User: What is the target, and where is the site?

Expert: It is a glycoside hydrolase from Mycobacterium gordonae, possibly a single domain of it. The site is a largely helical surface with neighbouring loops and a short strand. All structures and binding outcomes here come from a prediction model, and none is an experimental measurement.

User: The target sequence is: MQRDTILAARAVSAAFPEIRTIGGVRPDSLKWHPNGQAIDVMIPDPTSAHGKALGDAVMRFAMAHRQQFNINHVIWQQTIHNPDGSSSLMENRGSATQNHMDHVHIATNGGGFPHGGESYRL

The starting nanobody is: QVKLQESGGGLVQPGGSLRLSCASSVPNAKFNYMGWYRQAPGKQRELVAGIALNGEEFYADSVKGRFTISRDDAKNTVFLQMNSLTTEDTAVYYCNAIEFDIDSFSNYWGQGTQVTVSS

Predicted complex (target, then binder):
Amino acid sequence: MQRDTILAARAVSAAFPEIRTIGGVRPDSLKWHPNGQAIDVMIPDPTSAHGKALGDAVMRFAMAHRQQFNINHVIWQQTIHNPDGSSSLMENRGSATQNHMDHVHIATNGGGFPHGGESYRL
Amino acid sequence: QVKLQESGGGLVQPGGSLRLSCASSVPNAKFNYMGWYRQAPGKQRELVAGIALNGEEFYADSVKGRFTISRDDAKNTVFLQMNSLTTEDTAVYYCNAIEFDIDSFSNYWGQGTQVTVSS
């Protein structure tokens, strides 16, 4: 994954320990996942009130740090959120997963692939 | 070296209140995110409340309306006001601060303070 995407993944994982699975690079028709510019933050029990609150919190957390993560967009519950604060409802794509009802999609502008010179503290 | 020190824990009856404090050895503005987490025996550490540098607040669903996070940047302190406590709030409470930028990531934890809600 590219630098900005790695930072977003680490920050989300640290802030929300209940998150168990974050998907990264995968085949997709759009560039974001294949290019290491996107993560899928999988929400446990995403249709429950607790799961919906957690997904909302993850989305809001990513947007609150959009300068630091260099956010291009965030998608949650069929809604795309842009770095200027605007949002819009997306077209129905036919399934809960395709409509981002079970995960938070976080896309970054990338920042390049790391080559081992970067400093990280846990 | 960054240090976080919690205080304000203790024993309280159900329905009572406690206020936790977390003092930082560096200015609060250094951190992109500060939070309160808790761990009950046999359970995983979970988010209770968080606050971003822009002032946006985050709460676990189980504490919404009962707990309030706040910060006092003049005192390098973050607070957790806990009202209407129940026995299910019994846990060790940890202060957390996260600092990140393009080339670095740091995650700081306090030592924890015990909160016990019991008759």
């Amino acid at each position: 994954m590219q630098r900005d995407t790695i930072l977003a993944a680490r920050a989300v994982s640290a802030a929300f320990p209940e998150i168990r699975t974050i998907g990264g690079v995968r085949p997709d028709s759009l560039k974001w996942h294949p290019n290491g510019q996107a993560i899928d933050v999988m929400i446990p029990d995403p249709t429950s009130a607790h799961g919906k609150a957690l997904g909302d919190a993850v989305m809001r957390f990513a947007m609150a740090h959009r300068q630091q993560f260099n956010i291009n967009h965030v998608i949650w519950q069929q809604t795309i959120h842009n770095p200027d604060g605007s949002s819009s409802l997306m077209e129905n794509r036919g399934s809960a997963t395709q409509n981002h009802m079970d995960h938070v999609h976080i896309a970054t502008n990338g920042g390049g692939f790391p080559h081992g010179g970067e400093s990280y503290r846990l | 070296q960054v240090k976080l020190q919690e205080s304000g824990g203790g024993l309280v009856q159900p329905g009572g209140s406690l206020r936790l404090s977390c003092a930082s050895s560096v200015p609060n503005a250094k951190f992109n995110y500060m939070g309160w987490y808790r761990q009950a025996p046999g359970k995983q550490r979970e988010l209770v409340a968080g606050i971003a540098l822009n002032g946006e607040e985050f709460y676990a669903d189980s504490v919404k309306g009962r707990f309030t996070i706040s910060r006092d940047d003049a005192k390098n302190t973050v607070f957790l006001q806990m009202n209407s406590l129940t026995t299910e709030d019994t846990a060790v409470y940890y202060c957390n601060a996260i600092e990140f930028d393009i080339d670095s990531f740091s995650n700081y934890w306090g030592q924890g303070t015990q909160v016990t809600v019991s008759s």

Numbering runs sequentially along each chain, with no antibody scheme. What does F58Y+D103S+F105E do to the binder?

Expert: It ranks far worse, with no reliable pose. In the starting design, F58 lies against target A57, R60 and F61, D103 forms a salt bridge with target R3, and F105 covers target L7, R10, A11 and A14. A charge on that mostly nonpolar patch may be costly, but the three effects cannot be separated.

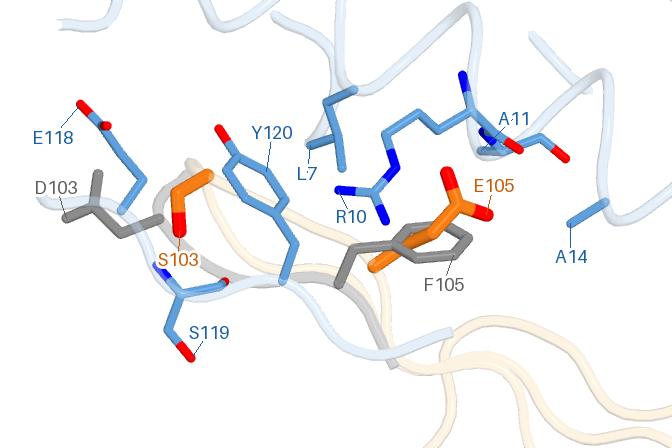
F105E and D103S laid onto the earlier pose near target L7, R10, A11 and A14, with old side chains gray, new ones orange and target residues blue. The close-ups each come from a single predicted structure, whose polar contacts are dashed; the description keeps to bonds found in a majority of the models.

User: What about N32T in CDR1?

Expert: Predicted affinity falls sharply, and the model cannot place the binder with confidence. N32 hydrogen-bonds to target H65 through its backbone. Threonine's branched side chain might disturb the loop's shape, though the contacts do not establish that.

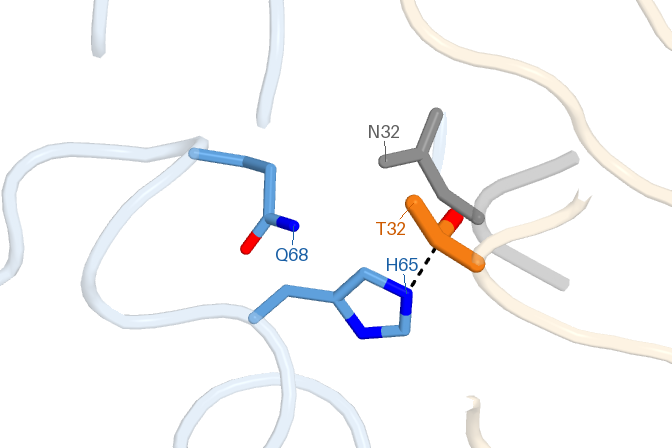
N32T beside target H65 and Q68.

User: And I102R+F105L+N107A in CDR3?

Expert: This variant ranks better and becomes the working design. L105 keeps phenylalanine's contacts with target L7, R10 and A11, gives up A14, and adds backbone hydrogen bonds to target S119 and R121. A107 also bonds to the R121 backbone and rests on target L122, which asparagine only grazed. This strand-like pairing plausibly outweighs placing R102 near the like-charged target R3.

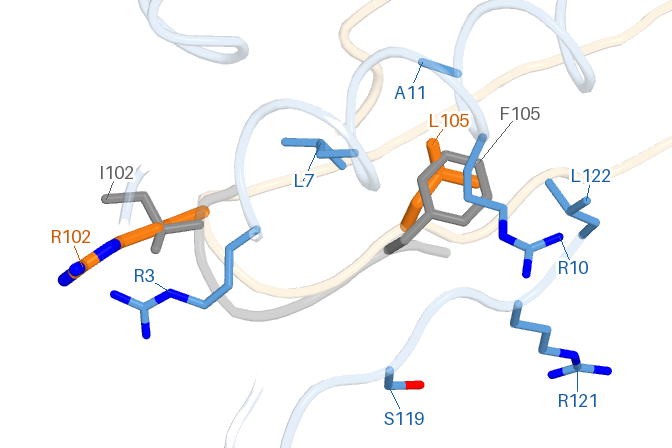
F105L and I102R with target R3, L7, R10, A11, S119 and R121.

User: How does Y33P+L105S+S106D fare?

Expert: It is far inferior by the score and has no dependable pose. Proline removes the ring that meets target A15, F61 and H65, while serine removes leucine's nonpolar cover of target L7 and A11. Either could matter, and S106D cannot be judged in this company.

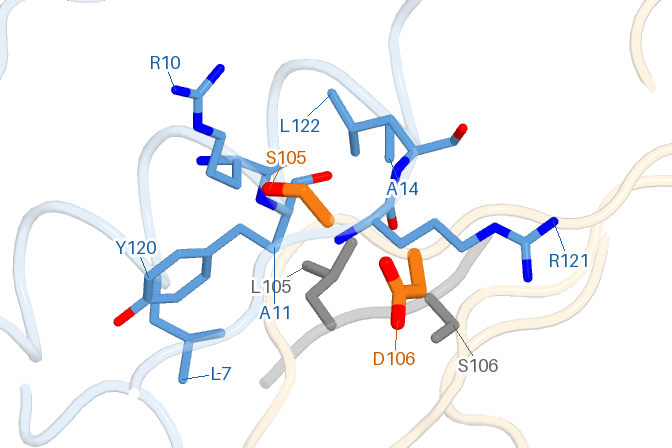
L105S and S106D laid onto the earlier pose near target L7, R10, A11 and R121.

User: What happens with F58L+I98L+S106D?

Expert: Predicted affinity rises, and all three are carried forward. L58 still touches target R60 and F61 but leaves A57, and L98 takes over isoleucine's contacts with target A14 and A15. D106 forms a salt bridge with target R121, which serine hardly reached. That charge pair is a plausible contributor, though it is not tested alone.

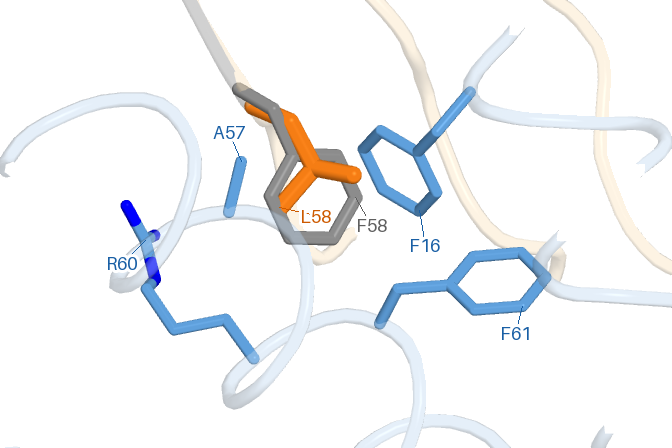
F58L among target F16, A57, R60 and F61.

User: And A52Q+E57R+L105Y?

Expert: The variant ranks much worse. Q52 gains a hydrogen bond to the backbone of target R60, but R57 loses the bond that glutamate's backbone made to that residue. Y105 reaches target A14 yet loses the pairing with target S119 and R121, perhaps because the larger ring displaces the loop.

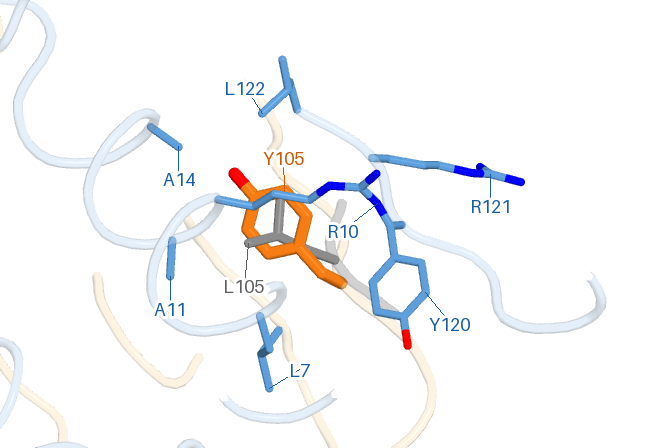
L105Y near target L7, R10, A11, A14 and R121.

User: What about Y33N+R102V+L105Y?

Expert: Predicted affinity is far lower, and no trustworthy pose emerges. The variant removes the Y33 ring and the salt bridge that R102 makes with target D4 in the working design. It also repeats tyrosine at 105, so there are several possible causes.

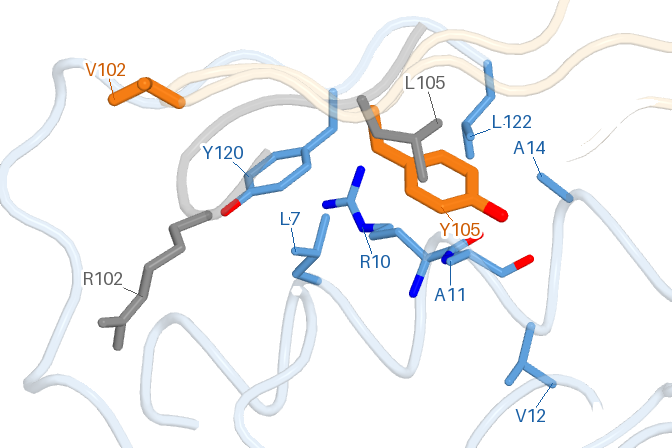
L105Y and R102V laid onto the earlier pose near target L7, R10, A11 and A14.

User: What does A52L do in CDR2?

Expert: It is superior by the score and joins the working design. Alanine only brushes target A64 and H65, whereas leucine nestles against target R60, F61 and A64, probably filling spare nonpolar space. Its neighbours adjust: binder L58 moves from target F61 to F16, L98 gains F61, and Y33 loses target H65.

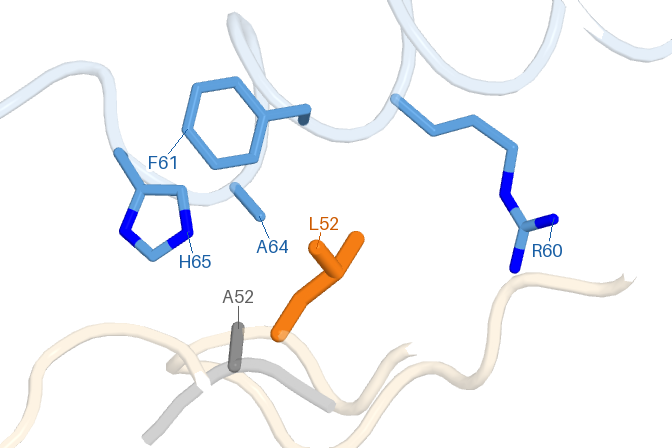
A52L with target R60, F61, A64 and H65.

User: How about N32S+N54S+F100I?

Expert: Predicted affinity is about the same, so the working design stays. S32 hydrogen-bonds to target H65, and I100 keeps phenylalanine's contacts with target H65, Q68 and F69 while adding L7. However, S54 lets go of target A64, and binder L52 loses target R60 and F61. Gains and losses may cancel.

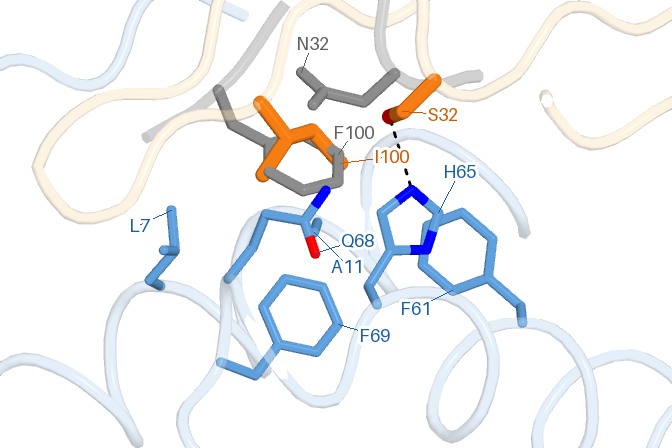
F100I and N32S near target L7, H65, Q68 and F69.

User: And N54Q?

Expert: It ranks about level and is not kept. Glutamine loses asparagine's contact with target A64, while binder E56 settles against target R60. As with serine, position 54 seems to contribute little.

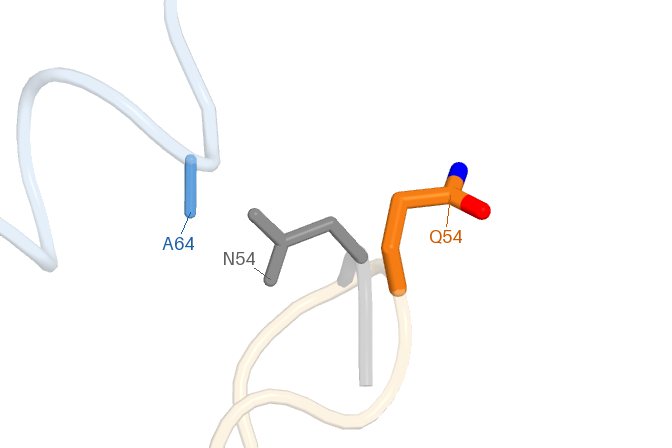
N54Q beside target A64.

User: What does L105H do?

Expert: Predicted affinity falls. Histidine touches target L7 and L122 but loses leucine's contacts with R10 and A11 and its backbone bonds to S119 and R121. Binder D103 loses its bond to target S119 too. Like tyrosine and the original phenylalanine, this ring appears less compatible with strand pairing than leucine is.

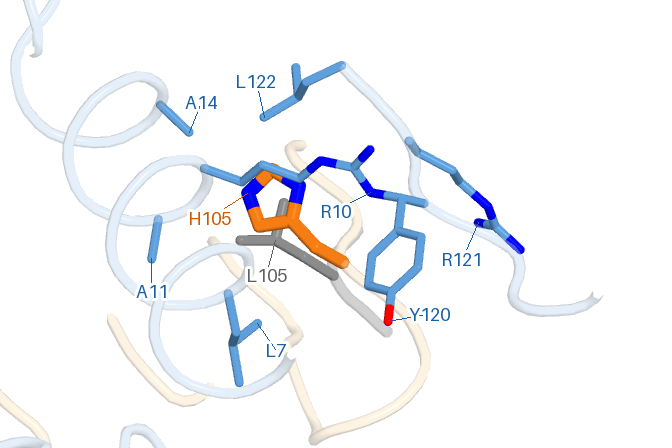
L105H near target L7, R10, A11, R121 and L122.

User: How does F100W+D101E+R102W compare?

Expert: It ranks worse. W100 adds target L7, A11 and F61 and a hydrogen bond to Q68, W102 leans on target R3, and position 101 stays peripheral. Meanwhile binder D103 loses its salt bridge to R3, and L98 loses target F61. The bulky rings may gain contact at their neighbours' expense.

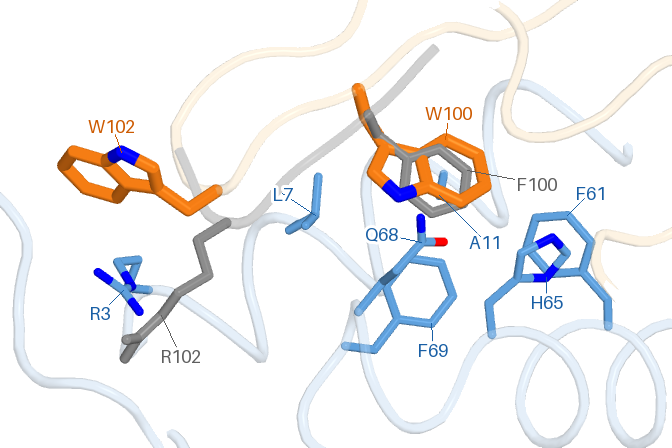
F100W and R102W with target R3, L7, A11, F61, H65, Q68 and F69.

User: What about Y33G?

Expert: Predicted affinity drops steeply. Tyrosine lies against target A15 and F61, while glycine makes no lasting contact. Binder L52 also loses target R60, and L58 loses target F16, suggesting that the ring supports the surrounding interface.

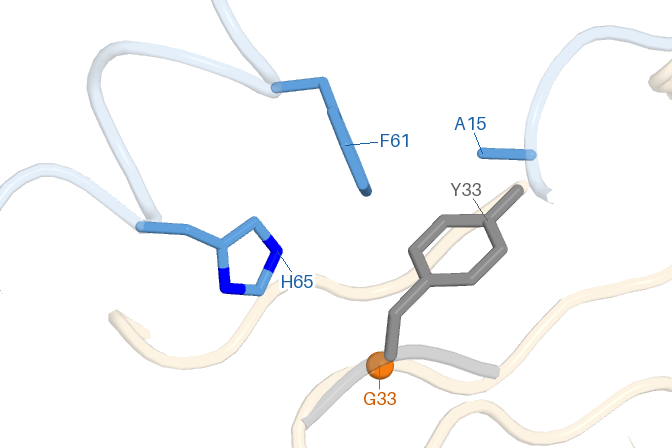
Y33G near target A15, F61 and H65.

User: And L52F+L58F+F100L?

Expert: It is far inferior by the score, with no reliable placement. Two rings replace the leucines flanking target R60 and may crowd each other, while leucine replaces the ring against target H65, Q68 and F69. Without a pose, the cause remains uncertain.

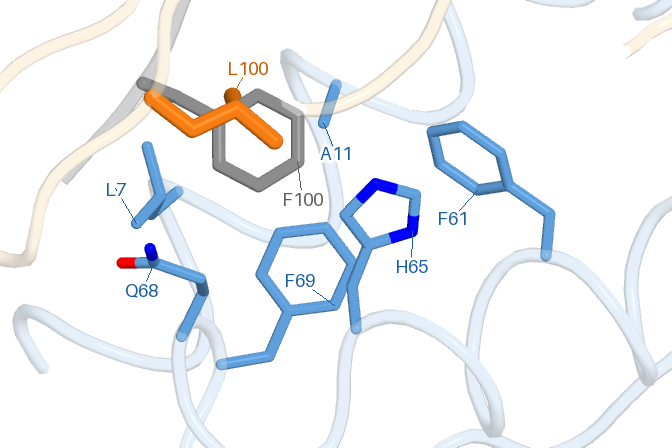
F100L near target H65, Q68 and F69.

User: What happens with L98Y+F100N+D103K?

Expert: This one ranks far worse. Y98 trades target A14 and A15 for A11, and N100 only skims target Q68, leaving H65 and F69. K103 loses aspartate's salt bridge to target R3 and its backbone bond to S119. Framework contacts with target A15, F16 and P17 also go, suggesting a shifted binder.

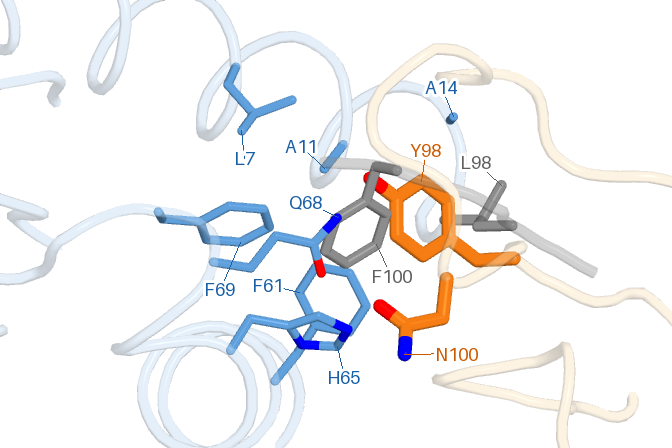
L98Y and F100N near target A11, A14, F61, H65, Q68 and F69.

User: And E57F+L98D+D103V?

Expert: Predicted affinity is much lower, and the pose is uncertain. Aspartate replaces a leucine that sits against target A14, A15 and F61, where burying a charge is probably costly. Valine cannot pair with target R3, and E57F alters the residue whose backbone bonds to target R60.

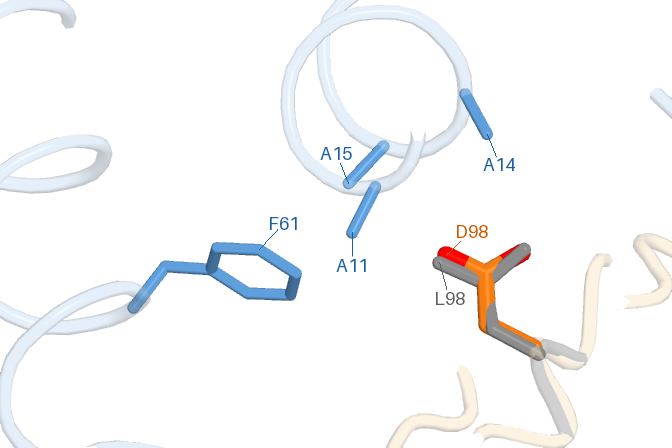
L98D laid onto the earlier pose near target A11, A14, A15 and F61.

User: Which design is best overall?

Expert: The one carrying A52L+F58L+I98L+I102R+F105L+S106D+N107A, which ranks far better than the start and has a confidently predicted interface.

Its sequence is: QVKLQESGGGLVQPGGSLRLSCASSVPNAKFNYMGWYRQAPGKQRELVAGILLNGEELYADSVKGRFTISRDDAKNTVFLQMNSLTTEDTAVYYCNALEFDRDSLDAYWGQGTQVTVSS

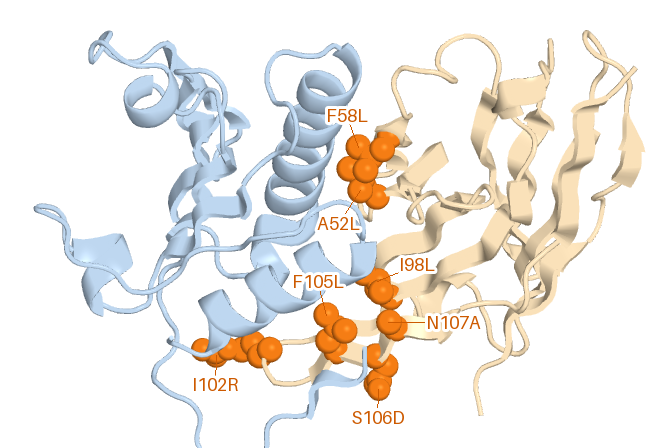
The final complex, with the target pale blue, the binder pale orange and side chains that differ from the start as orange spheres.

User: What does this target want from a binder?

Expert: The predictions favor nonpolar cover of target A14, A15, F16 and F61, supplied by binder Y33 and leucines at 52, 58 and 98, with framework Y37 and L47 alongside. Y33 and L52 are the two backed by single replacements. Position 100 appears to suit a hydrophobic side chain, phenylalanine or isoleucine, against target H65, Q68 and F69.

They also favor CDR3 backbone pairing with target S119 and R121, with leucine at 105 over target L7 and A11, and alanine at 107. Acidic residues at binder 56, 103 and 106 complement target R60, R3 and R121, though none is tested alone. Position 54 looks tolerant.

The predictions argue against removing the Y33 ring, threonine at 32 and histidine at 105. Less certainly, because these come in combinations, they disfavor charged or small polar residues at 98, 100 and 105, and larger rings crowded into the interface.